Mutating an antibody Fv against a DUF1858 domain protein

Target, a DUF1858 domain-containing protein from Actinomycetes: MSADGPPWPPVRGSTTITELIRRHPDGSATRLLSAIGVGCVYCGGAPREPITLAARRHGRDPGAFLRVCQALDDGWPSDELIAAARAKKPKEG

Starting Fv: VH: QVQLQESGPGLVKPSQTLSLSCTVSGGSVTDSDALWSWIRQYPGKGLEWIGYIDDSGKTYYNPSLKSRITISQHTSENQFSLKLNSVTVADTAVYYCARLGVDEDVAHIPHIWGQGTMVTVSS VL: QSVLTQPPSASGSPGQSVTISCTGTSSDDGDLDLLSWYQHHPGKAPKLIISEGDIRPSGVPDRFSGSKSGNTASLTVSGLQAEDEAEYYCSSLDSSGSDVFGGGTKLTVL

The site was an arginine-rich helical surface with flanking loops. Heavy D55, light D99 and light D31 formed salt bridges with target R57, R56 and R67, respectively, while light L34 and L93 lay against target T52 and P62. Binder residues are marked heavy or light and numbered sequentially along each chain; all others are the target's.

All structures and binding outcomes here were predicted, and none was tested experimentally. Each round was built on and compared with the best design so far, called the reference.

Round 1 combined heavy D33→Y, heavy S56→D and light S98→N, and predicted binding was improved. None of the old side chains had held a steady contact. The tyrosine packed on target E49, the aspartate brushed R57, and the asparagine grazed K89. Removing an acid near E49 and adding one near R57 plausibly suited the local charges. This variant became the reference.

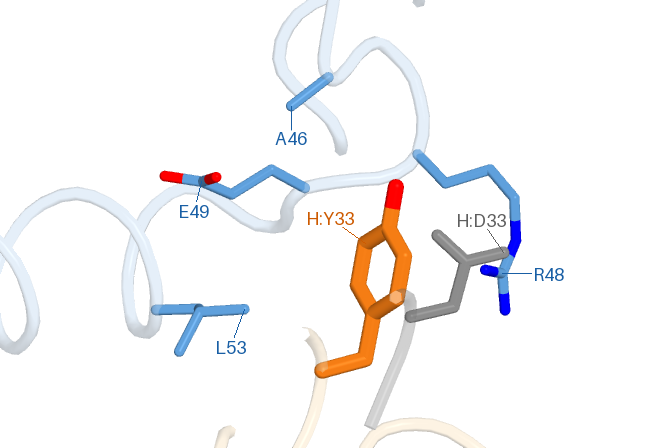
Heavy D33→Y near target R48, E49 and L53, with the old side chain gray, the new one orange and the target blue. Each close-up shows one of several predicted models, with close polar atoms joined by dashes; the text follows the consensus of the predictions, so the two can differ.

Round 2, heavy L35→I with heavy Y52→P, was disfavored by the calculation. Isoleucine kept leucine's contacts with target L53 and R56. The tyrosine had packed against R56 and hydrogen-bonded to it, whereas proline hardly reached it, the likelier cost. The reference stayed.

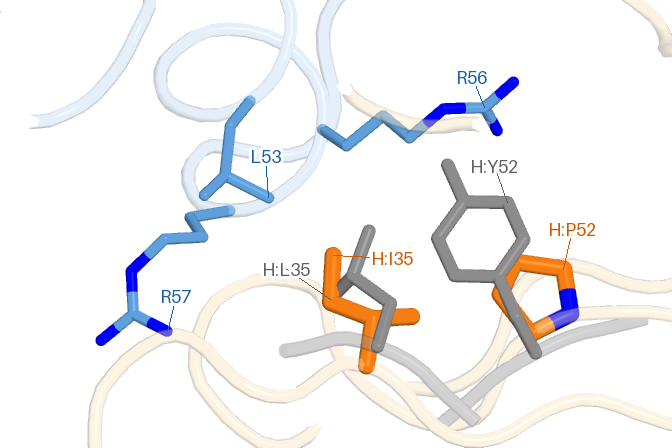
Heavy L35→I and Y52→P beside target L53, R56 and R57.

Round 3 introduced heavy D54→N and heavy V106→R, leaving predicted binding essentially unchanged. Asparagine skimmed target R57 as aspartate had, and arginine gave up valine's faint touch on S14. Both positions seemed peripheral, and neither mutation was kept.

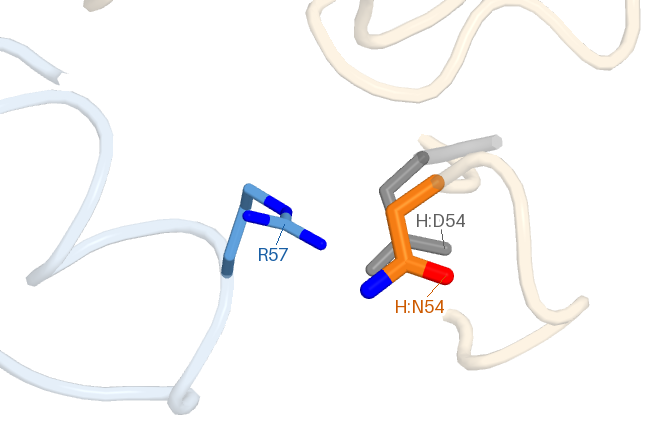
Heavy D54→N beside target R57.

In round 4, heavy V106→T and light L93→W were computed to be strongly unfavorable and were dropped. Threonine made no steady contact, but neither had the tolerated arginine there. Tryptophan extended leucine's packing from target P62 to R56, while light D31 lost its salt bridge to R67. The bulky ring may have displaced neighboring contacts.

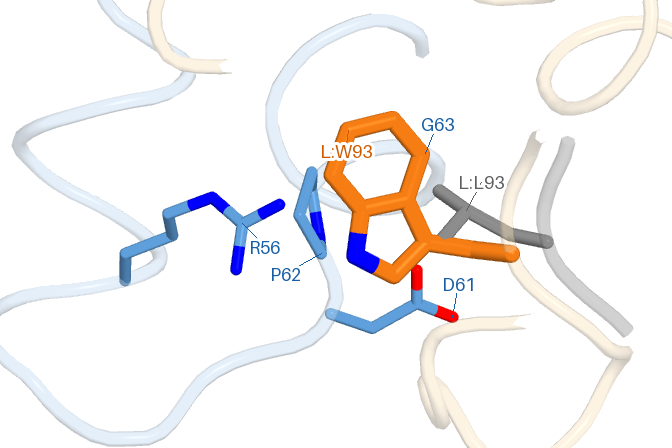
Light L93→W near target R56 and P62.

Round 5 paired heavy Y60→H with light D99→E, and the calculation was about neutral. Histidine traded tyrosine's packing on target G59 for a glancing contact with K91. Glutamate preserved the salt bridge to R56, suggesting that either acid could serve. The reference was retained.

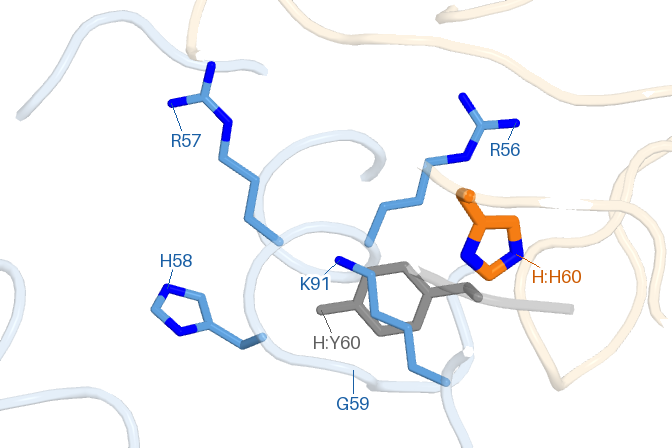
Heavy Y60→H near target G59 and K91.

With heavy Y33→F, light D31→E and light G97→F in round 6, predicted binding was reduced. Heavy F33 still packed on target E49 and added R48. Light E31 lost the salt bridge to R67 despite keeping its charge. Light F97 lay against D61 and K89 but lacked glycine's backbone hydrogen bond to K89. The added packing apparently did not repay the lost polar contacts, and the set was discarded.

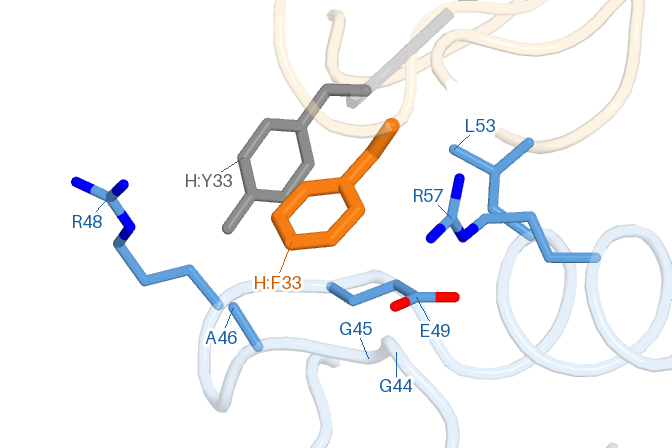
Heavy Y33→F near target R48 and E49.

Round 7 made heavy Y33→D, D55→E and D56→Y, which the calculation disfavored. The restored aspartate lost the packing on target E49 and only grazed A46 and R48. Heavy E55 kept the salt bridge to R57, which heavy Y56 merely brushed, like its predecessor. Undoing both heavy mutations of round 1 probably caused the decline. The reference stood.

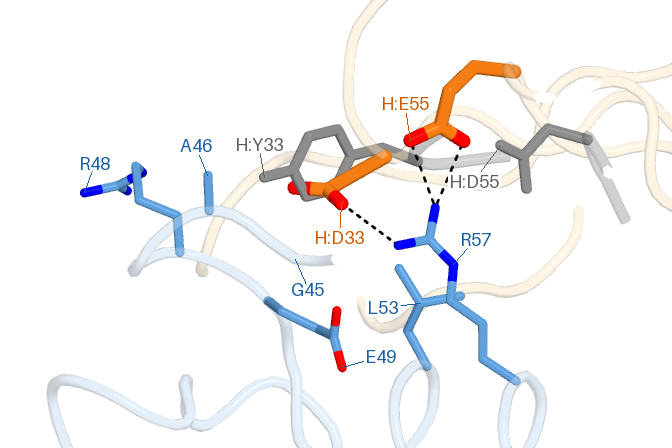
Heavy Y33→D and D55→E near target R48, E49 and R57.

Round 8, heavy S32→D with light E52→D, was strongly disfavored by the calculation and not adopted. Heavy position 32 had no steady contact before or after. Light E52 had engaged target R12, G13 and S14 through packing and hydrogen bonds; the shorter aspartate let go of R12, suggesting that reach mattered. The salt bridge from light D31 to R67 also disappeared.

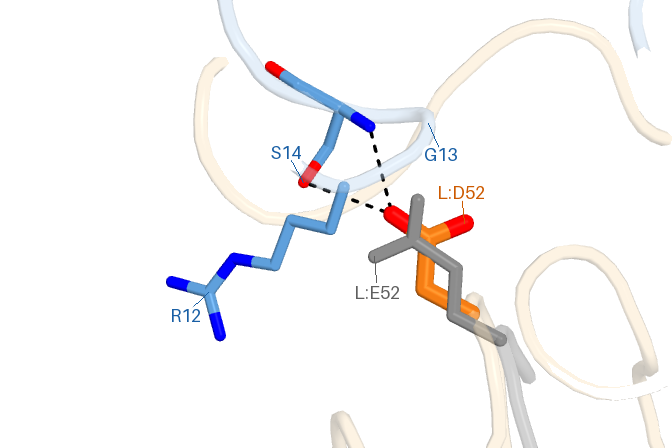
Light E52→D at target R12, G13 and S14.

In round 9, heavy Y61→N and light D99→Y sharply reduced predicted binding and were rejected. No reliable complex was obtained, so new contacts could not be read. Heavy Y61 had rested on target E92, and light D99 had paired with R56. Unlike the earlier glutamate, tyrosine could not supply that charge, one plausible cause.

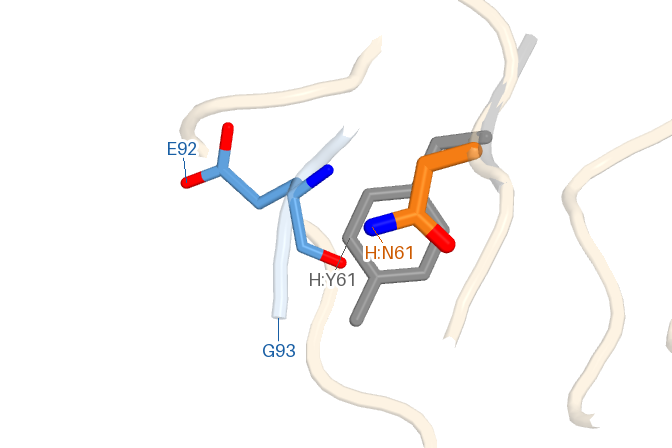
Heavy Y61→N, overlaid on the reference pose, near target E92 and G93.

Round 10 tested heavy A107→V, heavy H108→V and light S96→N, with predicted binding about unchanged. Heavy V107 packed on target S14, which alanine had only skimmed. Heavy V108 kept histidine's packing on P50 and L53 but lost the backbone hydrogen bond to R56. Light N96, like serine, touched the target only faintly. Small gains and losses may have cancelled, and the reference remained.

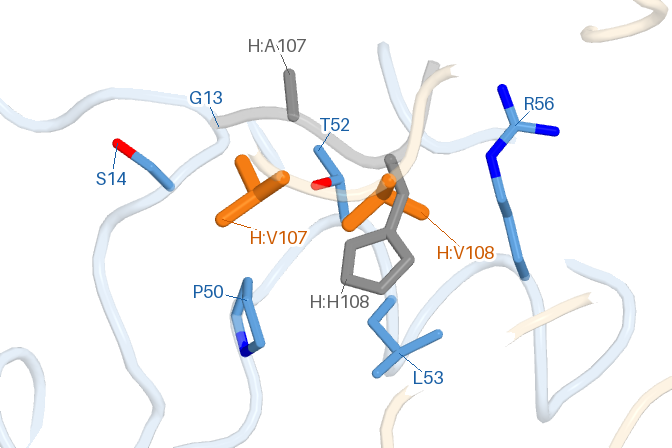
Heavy A107→V and H108→V near target S14, P50, L53 and R56.

Round 11 brought heavy S32→R and light D33→Q, which the calculation favored. Arginine grazed target L53 and R57, where serine had no steady contact. Glutamine exchanged aspartate's hydrogen bond to Q70 for packing along G63, L66 and R67, perhaps because a longer, neutral side chain suited that partly nonpolar patch. Heavy H108 also gained a backbone hydrogen bond to T52. Both mutations entered the reference.

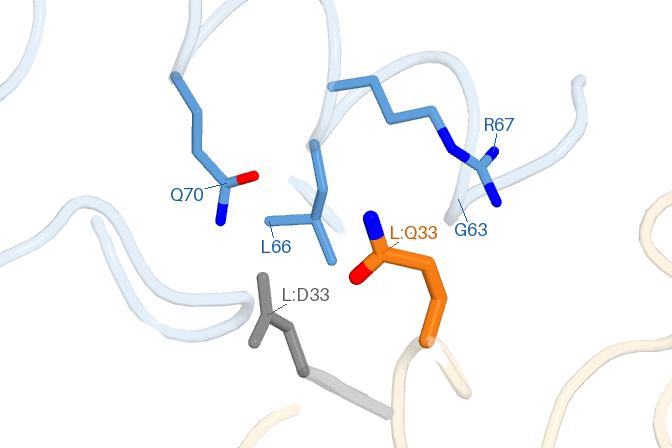
Light D33→Q, with the old binder overlaid on the new pose, near target G63, L66, R67 and Q70.

Round 12 combined heavy Y60→R, light D29→E and light D54→Y and was computed to be very unfavorable. The variant had no dependable pose and was set aside. In the reference, heavy Y60 lay on target G59, while light D29 and D54 formed salt bridges with R67 and R12. Removing an acid and adding an arginine probably suited this basic surface poorly.

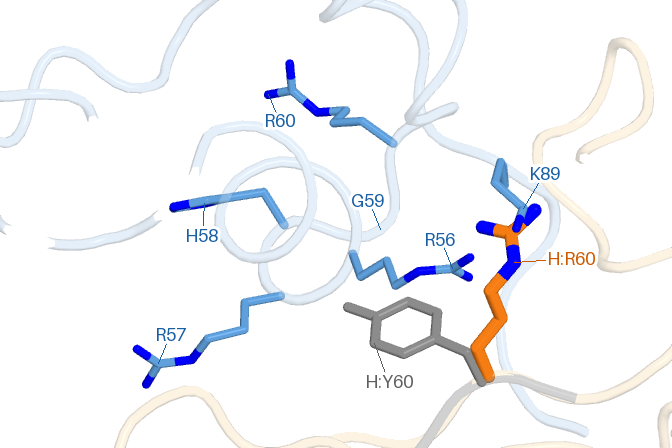
Heavy Y60→R, overlaid on the reference pose, near target R57, G59 and R60.

In round 13, heavy V102→L and light G30→S reduced predicted binding. Neither position had a steady contact before or after, so direct contacts did not explain it. Light Q33 and L34 lost target L66, and light D31 lost R67, hinting that replacing glycine had altered their loop. Neither mutation was carried forward.

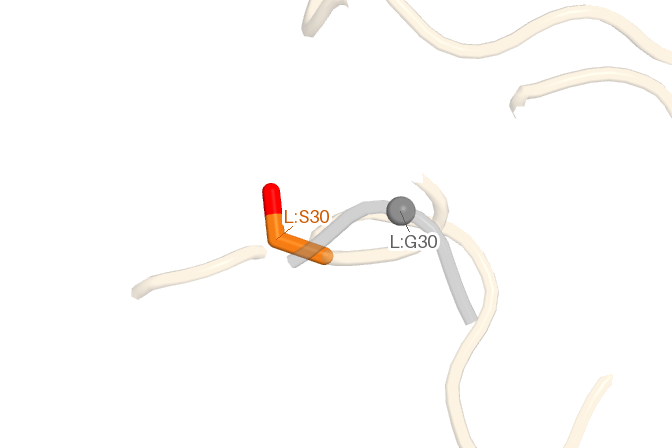
Light G30→S, with no target residue close enough to draw.

Round 14, heavy Y33→F with light L34→S and L93→F, was heavily disfavored by the calculation and yielded no trustworthy pose. Heavy Y33 had by then been packing on target L53, light L34 on T52, P62 and L66, and light L93 on P62. Serine was probably too small and polar for that patch, and phenylalanine at light 93 perhaps too bulky, like tryptophan. The reference was kept.

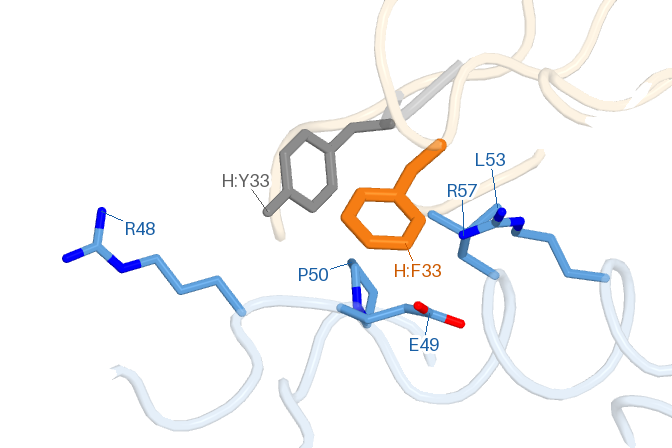
Heavy Y33→F, overlaid on the reference pose, near target E49, P50 and L53.

With heavy D54→T, heavy Y61→P and light L34→M in round 15, predicted binding was greatly reduced. Threonine stayed marginal near target R57, and proline gained packing on E92, which tyrosine no longer held. Methionine kept T52 and P62 but lost L66. Heavy D56 and K58 lost their salt bridge and hydrogen bond to R57, possibly because their loop shifted. These mutations were dropped.

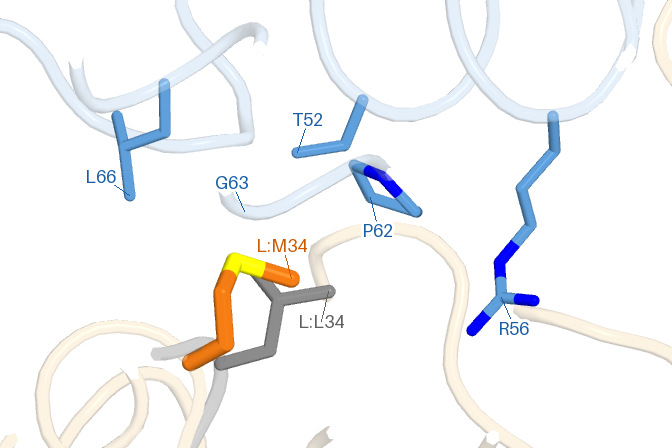
Light L34→M near target T52, P62 and L66.

The best design was that of round 11, carrying heavy S32→R, D33→Y and S56→D with light D33→Q and S98→N. Its modelled interface was confident, and its predicted binding was far better than at the start.

Final Fv: VH: QVQLQESGPGLVKPSQTLSLSCTVSGGSVTDRYALWSWIRQYPGKGLEWIGYIDDDGKTYYNPSLKSRITISQHTSENQFSLKLNSVTVADTAVYYCARLGVDEDVAHIPHIWGQGTMVTVSS VL: QSVLTQPPSASGSPGQSVTISCTGTSSDDGDLQLLSWYQHHPGKAPKLIISEGDIRPSGVPDRFSGSKSGNTASLTVSGLQAEDEAEYYCSSLDSSGNDVFGGGTKLTVL

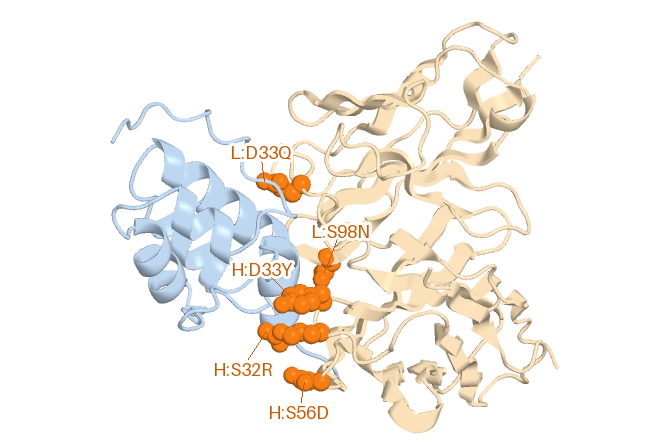
The final complex, with the target pale blue, the binder pale orange and side chains differing from the start as orange spheres.

Because mutations always came in groups, preferences at single positions remain inferences. The predictions favored acids facing the target's arginines: heavy D55 and D56 at R57, light D99 or a glutamate there at R56, light D29 and D31 at R67, and light D54 at R12. They also favored the full reach of light E52 along the R12 loop.

Between those charges, the predictions favored close, uncharged packing: heavy Y33, L35 and Y52 around target L53 and R56, heavy H108 or a valine there on P50 and L53, light Q33 against L66, and leucines at light 34 and 93 on P62. They argued against aromatics at light 93, replacing light L34 or the acids at light 54 and 99, changing side-chain length at light 31 or 52, and disturbing light G30 or heavy Y61.